Biochemist: What are we starting from, and how does it sit?

Structural biologist: The target is a phosphoribosyltransferase domain-containing protein from Gluconobacter, and the design is a helical minibinder of 66 residues with no reliable pose on it. Nothing here has been made or tested, so every structure and effect on binding is a prediction.

Biochemist: The target sequence is: MVCVSCEARPPVWSQARAAFEYDEWSRKLILPLKYADRTENARVLAKFMITAGHDILQDADIIVPVPLHRRKLWSRRYNQAALLGRLIAKKSGKAFVPDALQRTRSTQPLARLSPKERLEQVEGVFCVRSRSAPHMRGRNIVLVDDVLTTGVTATYCAKALLEIGASSVNILVAARAGNADEDDHSFLKE

And the starting binder is: QEEYSIAELLLEVIYQIQELKRQAKKAKDSGDFEQYASSEKKLKKQIKKFEKILKKLYPEFAEEND

Predicted structure:
Amino acid sequence: MVCVSCEARPPVWSQARAAFEYDEWSRKLILPLKYADRTENARVLAKFMITAGHDILQDADIIVPVPLHRRKLWSRRYNQAALLGRLIAKKSGKAFVPDALQRTRSTQPLARLSPKERLEQVEGVFCVRSRSAPHMRGRNIVLVDDVLTTGVTATYCAKALLEIGASSVNILVAARAGNADEDDHSFLKE
Amino acid sequence: QEEYSIAELLLEVIYQIQELKRQAKKAKDSGDFEQYASSEKKLKKQIKKFEKILKKLYPEFAEEND
């Protein structure tokens, strides 16, 4: 029996791991990483992520970061996911492919797109770069990001990797928000 | 070599805060008032520790808590 209201989007990835819950306390650390000392704080955060993702990293062949910078501020020079992914790959002894994924964009004005196509442009659609695709086939991939919220970005990235022949996609993030807790037992987590 | 850093200490304290919040909620839901009180006391202590470390490491962000 399928759960009618558990998830709005079924995940295509195998497993997800997070070092922290995303809350008022972890947000204060993630925010300083963005604006302050990115290098040292990223190294410490990567260590916590490796611990949380130990099982999925053991079987991983390739670390791939989410390529999309978050549209919060004007700065697009710094990709936190790529920095974390590089550090995790170095420490875990895994291959790192920072530009495997790219954002797909429409060549038509938004007004000419269908409602589905408009949603895809806002939500983000990704593909694997053609020169990277042969290296991904048959591989176990860990996708790295800083925060997992609704899982929409992760879903599109994982879908693109699986479509070109990756054996598995697992998700590793610094923090995740609860996205299935809609009943009155928010304290009970299974 | 892995040296203990202020950032590492801050992340450890955040981990403890999140764990104590879970313990307190579990105790409250099960009616274990002694465990609830103990967890809440420990939680307050860790929050003060977090605030002290945050103020030392990132003074500009710590002032937002006041």

Each trial makes one substitution in the best design so far. What does K26V do?

Structural biologist: Binder K26 is in the first helix, with no assignable partner. Valine leaves the design about level in silico, still without a dependable pose.

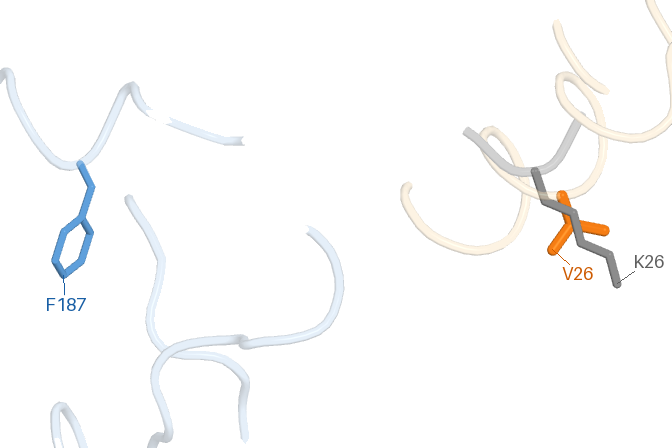
K26V near target F187, with the old side chain gray, the new one orange and target residues blue. The close-ups each come from a single predicted structure, whose polar contacts are dashed; only those that persist from model to model count as bonds in the text.

Biochemist: And N65A?

Structural biologist: Binder N65 lies in the loop at the chain's end, also without known contacts. No real change in stability is predicted, and the pose remains unsettled.

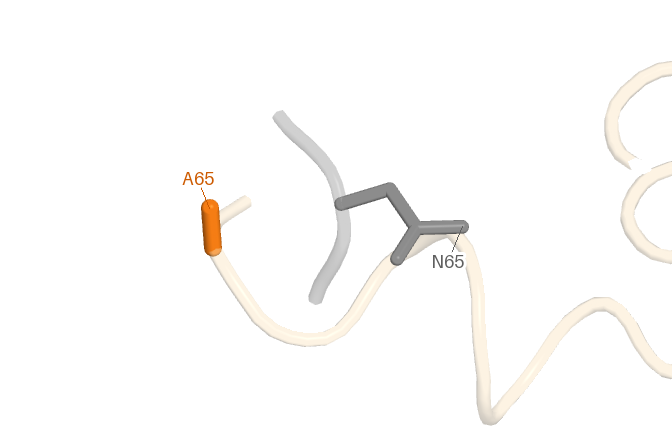
N65A, with no target residue close enough to draw.

Biochemist: What about Q18R?

Structural biologist: Binder Q18, in the first helix, has no established partner either. Arginine underperforms in silico. Neither version docks reliably, so contacts cannot say why.

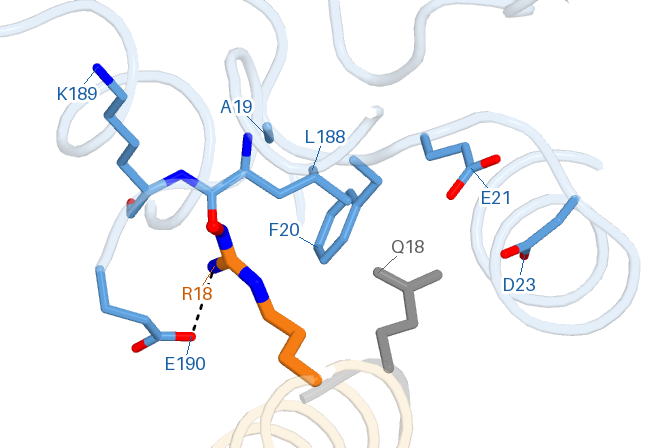
Q18R near target F20, E21 and D23.

Biochemist: How does L11Y fare?

Structural biologist: Binder L11 sits midway along that helix, its contacts likewise undefined. Tyrosine is predicted to stabilize the complex greatly, and we carry it forward. A clear pose emerges, with Y11 against target F20, L29, N41, V44, L45 and F48, hydrogen bonding to N41 and the backbone of L29. The ring probably fills a hydrophobic pocket while its hydroxyl fixes the orientation.

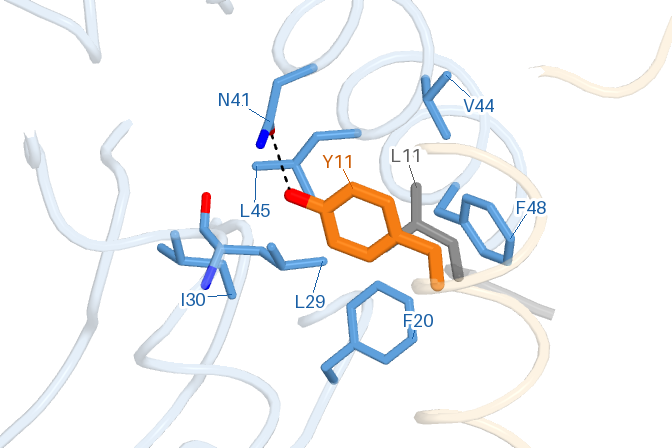
L11Y among target F20, L29, N41, V44, L45 and F48.

Biochemist: With Y11 in place, what does K21R do?

Structural biologist: Binder K21, in the first helix, forms a salt bridge with target D23 and lies against target W25. Arginine performs about equally in silico, so lysine stays. Both interactions persist, as suits another long, positive side chain, although binder S5 and E12 lose contacts.

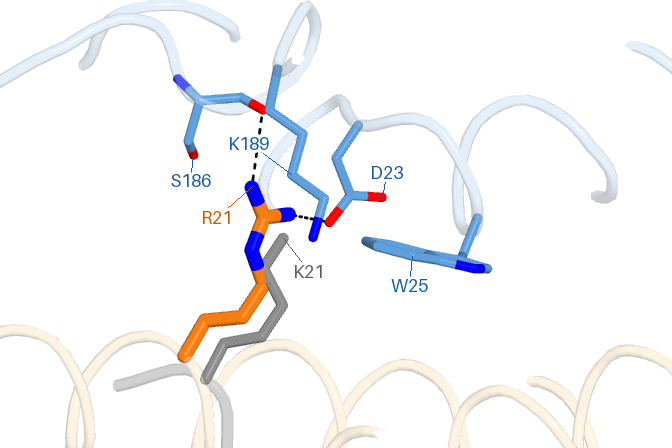
K21R beside target D23 and W25.

Biochemist: And A7L?

Structural biologist: Binder A7, one turn before Y11, touches target V44. Leucine outperforms it in silico and is kept. It reaches target E40 as well as V44, and binder Y4 also settles onto V44, while binder S5 lets go of E40 and binder E8 of V44. The larger side chain plausibly covers more of this target helix.

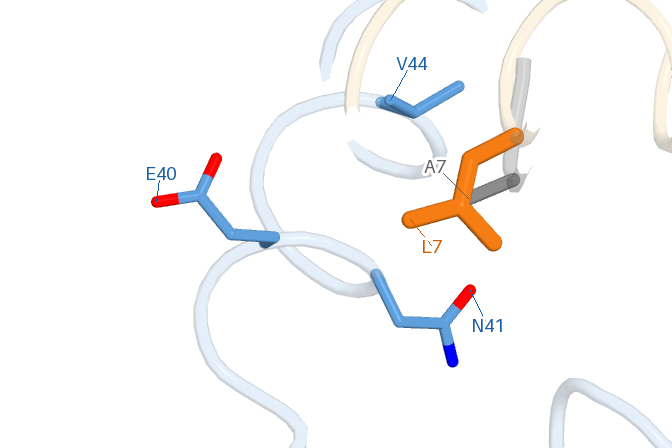
A7L beside target E40, N41 and V44.

Biochemist: What happens with K44R?

Structural biologist: Binder K44, in the second helix, has no lasting contact with the target. Predicted stability hardly moves, and the substitution is dropped. Arginine finds no partner either. Binder E3 comes near the like-charged target E40, without evident cost.

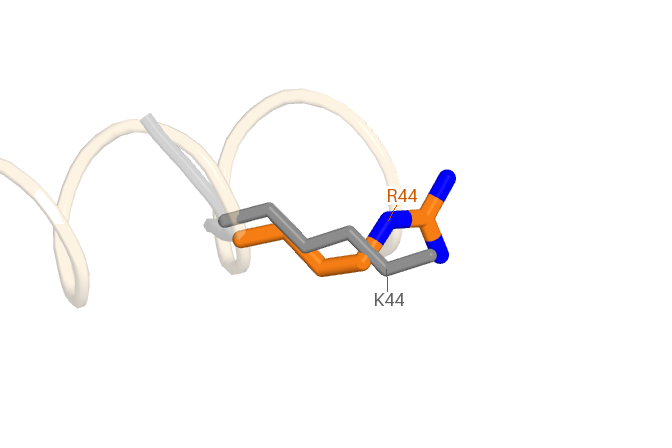
K44R, with no target residue within drawing range.

Biochemist: How about L10E?

Structural biologist: Binder L10, next to Y11, rests on target L29. Glutamate is predicted to destabilize the complex, so leucine remains. E10 only grazes target L29, N41 and V44, and the pose shifts. The first helix gains contacts with target K47 and F48, but binder Y4 and L7 leave target V44, and binder E8 loses its salt bridge to K47. A charge probably fits poorly against this largely nonpolar surface.

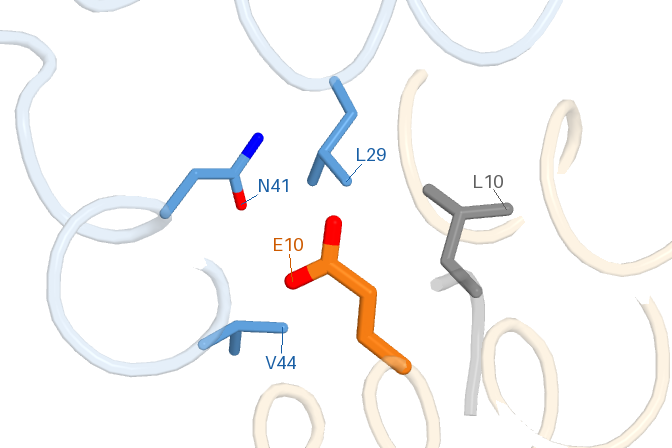
L10E near target L29, N41 and V44.

Biochemist: What does Y4W do?

Structural biologist: Binder Y4, near the start of the first helix, leans on target V44. The two versions come out about even in silico, and tyrosine stays. Tryptophan makes no persistent contact, while binder E8 picks up V44. This suggests that the ring's contact is dispensable.

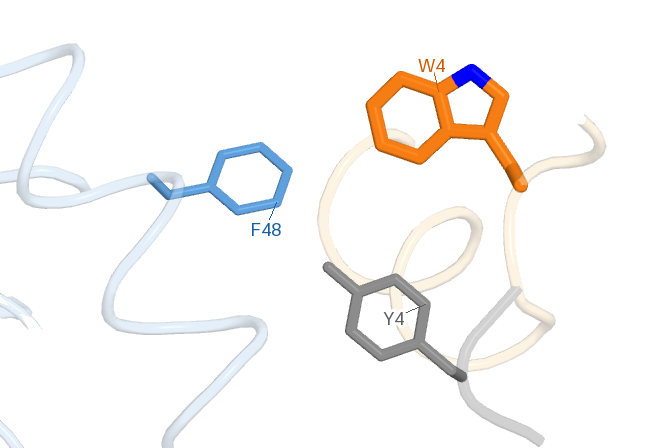
Y4W, with target F48 drawn.

Biochemist: And Q18R in the present design?

Structural biologist: Binder Q18 now lies against target E21 and D23, hydrogen bonding to D23 and the backbone of E21. Arginine underperforms badly in silico and is discarded. The design no longer has a reliable pose. Acidic neighbours might seem to invite a positive charge, but this loop apparently favors glutamine's shorter reach and hydrogen-bonding geometry.

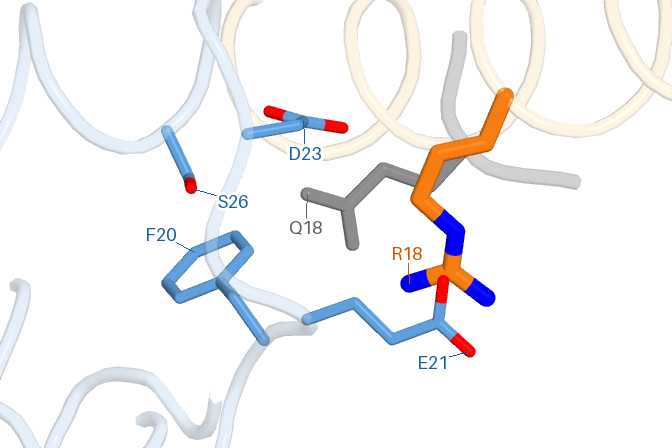
Q18R beside target F20, E21, D23 and S26.

Biochemist: What about K21L?

Structural biologist: In the best design so far, binder K21 lies against target W25. Leucine is predicted to destabilize the complex severely, so it is not kept. No dependable pose survives. Since arginine is tolerated, the position probably needs a long, positive side chain that can run along W25 toward target D23.

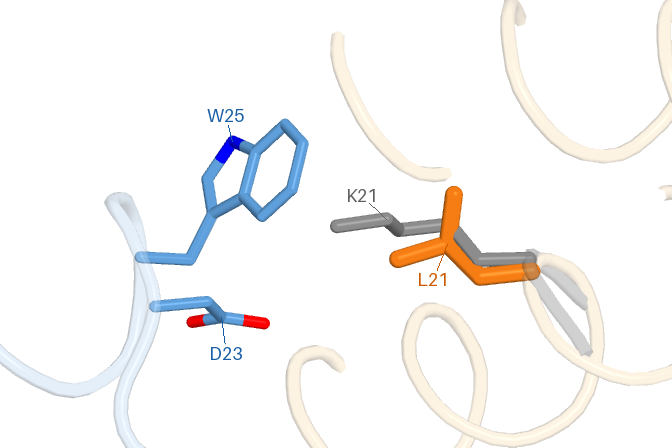
K21L near target D23 and W25.

Biochemist: How does I14F fare?

Structural biologist: Binder I14, one turn beyond Y11, nestles among target F20, W25, S26 and L29. Phenylalanine underperforms by a wide margin in silico, and isoleucine stays. The docking becomes uncertain. Both are hydrophobic, so the likely trouble is shape, with a rigid ring too bulky for this space.

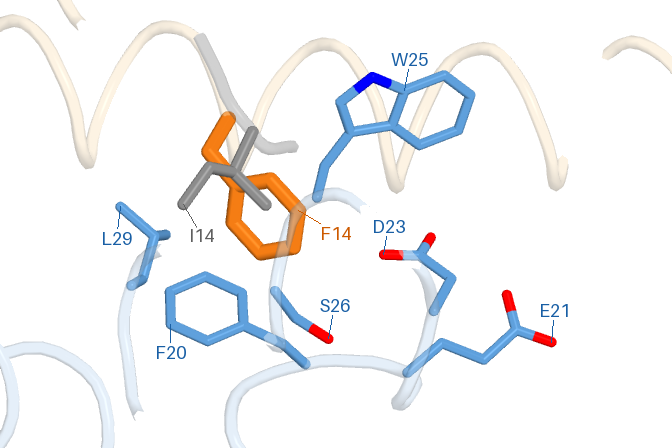
I14F among target F20, W25, S26 and L29.

Biochemist: And L57Y?

Structural biologist: Binder L57, in the second helix, makes no sustained contact with the target. A large stabilization of the complex is predicted for tyrosine, and it joins the best design so far. Y57 has no steady target partner either, so its own contacts do not explain this. Elsewhere, binder L54 replaces F50 against target K28, binder E60 forms a salt bridge with target R38, and binder F61 trades target Y35 for L29. The ring may act indirectly, by repositioning this end of the binder.

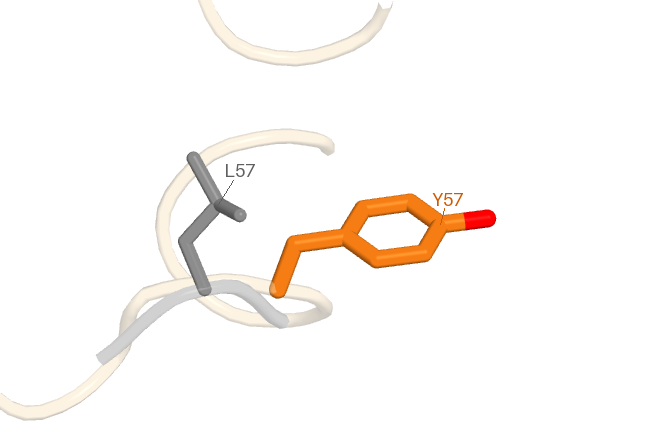
L57Y, with no target residue near enough to show.

Biochemist: What does F50M do to that design?

Structural biologist: Binder F50, in the second helix, packs against target W25. Methionine underperforms in silico and is left behind. It still touches W25, and new contacts appear, including binder L54 with W25 and binder Y15 with target F20. However, binder K21 switches its salt bridge from target D23 to E24, binder E3 loses target E40, and binder L7 loses target V44. A flexible chain may brace the tryptophan less well than a ring does.

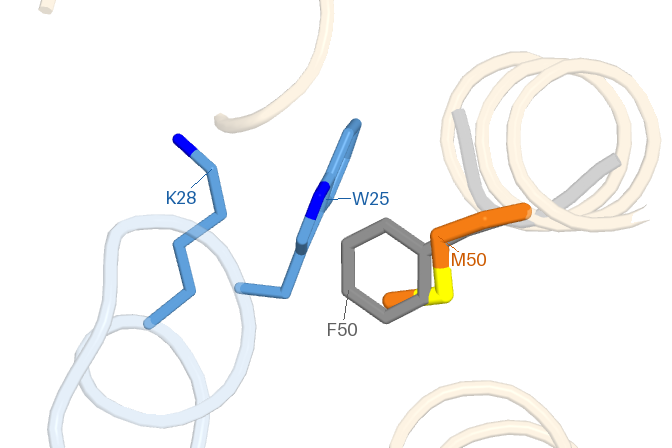
F50M beside target W25 and K28.

Biochemist: How about Y11M?

Structural biologist: Binder Y11 occupies the pocket of target F20, L29, V44, L45 and F48 and hydrogen bonds to target N41. The prediction is that methionine destabilizes the complex, so tyrosine is retained. M11 touches the same hydrophobic residues but lacks the hydrogen bond, and binder Y4 slips off target R43. Together with the original leucine, this suggests that hydrophobicity alone falls short, though the ring's contribution cannot be separated from the hydroxyl's.

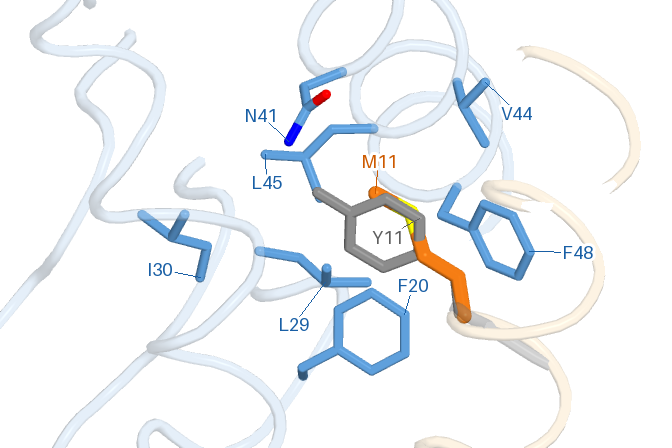
Y11M among target F20, L29, N41, V44, L45 and F48.

Biochemist: And E12G?

Structural biologist: Binder E12, in the first helix, rests against target F48. Glycine makes little difference in silico and is not adopted. It scarcely reaches F48, so the glutamate's contact probably contributes little.

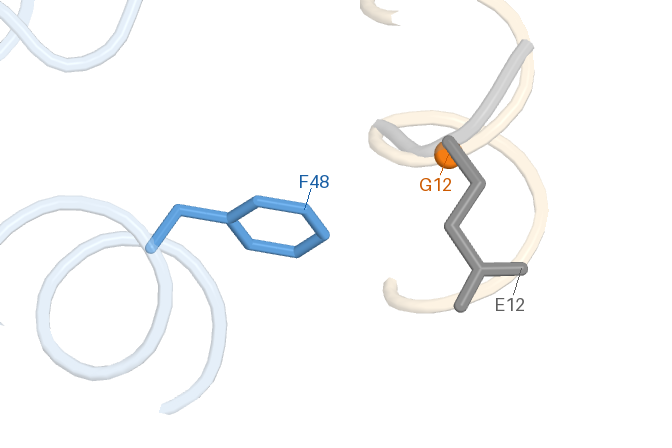
E12G beside target F48.

Biochemist: What happens with F50L?

Structural biologist: Binder F50 again starts against target W25. Leucine is predicted to destabilize the complex strongly, so phenylalanine stays. L50 still touches W25, but binder I17 loses it, and binder E3 and E12 lose target E40 and F48. Binder Y15 gains target F20 and F48, and Y11 a hydrogen bond to the backbone of target L29, evidently without compensating. Both replacements point to a preference for an aromatic ring, and leucine's shorter, branched shape may be the poorer imitation.

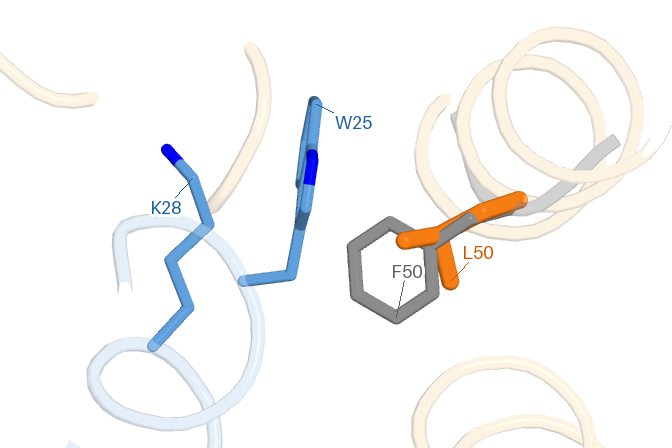
F50L beside target W25 and K28.

Biochemist: Which design is best overall?

Structural biologist: The one carrying A7L/L11Y/L57Y. It far outperforms the start in silico and has a confidently modelled interface. Its sequence is: QEEYSILELLYEVIYQIQELKRQAKKAKDSGDFEQYASSEKKLKKQIKKFEKILKKYYPEFAEEND

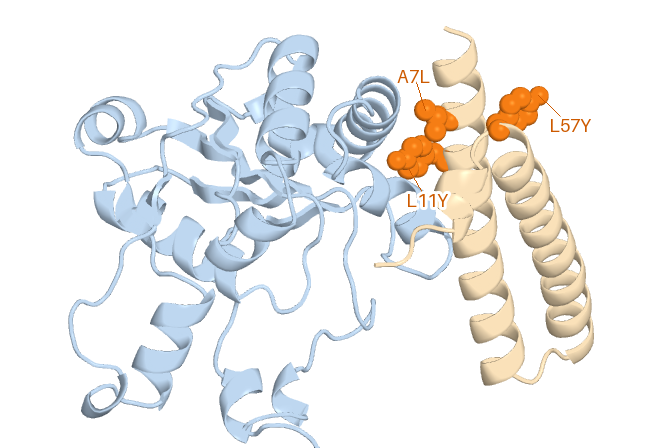
The final complex, with the target pale blue, the binder pale orange and the side chains at A7L/L11Y/L57Y as orange spheres.

Biochemist: So what does this target want from a binder?

Structural biologist: The predictions favor a helix laid along its hydrophobic patch, anchored by tyrosine at binder position 11, which fills the pocket around target F20, L29 and F48 and hydrogen bonds to N41. Around it they favor aliphatic side chains: leucine at 7 against target E40 and V44, leucine at 10 against L29, and isoleucine at 14 between F20 and W25. Further along, they favor glutamine at 18 to hydrogen bond with the target's E21 and D23, and lysine or arginine at 21 beside D23 and W25.

In the second helix, they favor phenylalanine at 50 against target W25 and tyrosine at 57, whose benefit seems indirect. Binder positions 4, 12 and 44 tolerate the substitutions tried. The predictions argue against glutamate at 10, leucine or methionine at 11, phenylalanine at 14, arginine at 18, leucine at 21, and methionine or especially leucine at 50.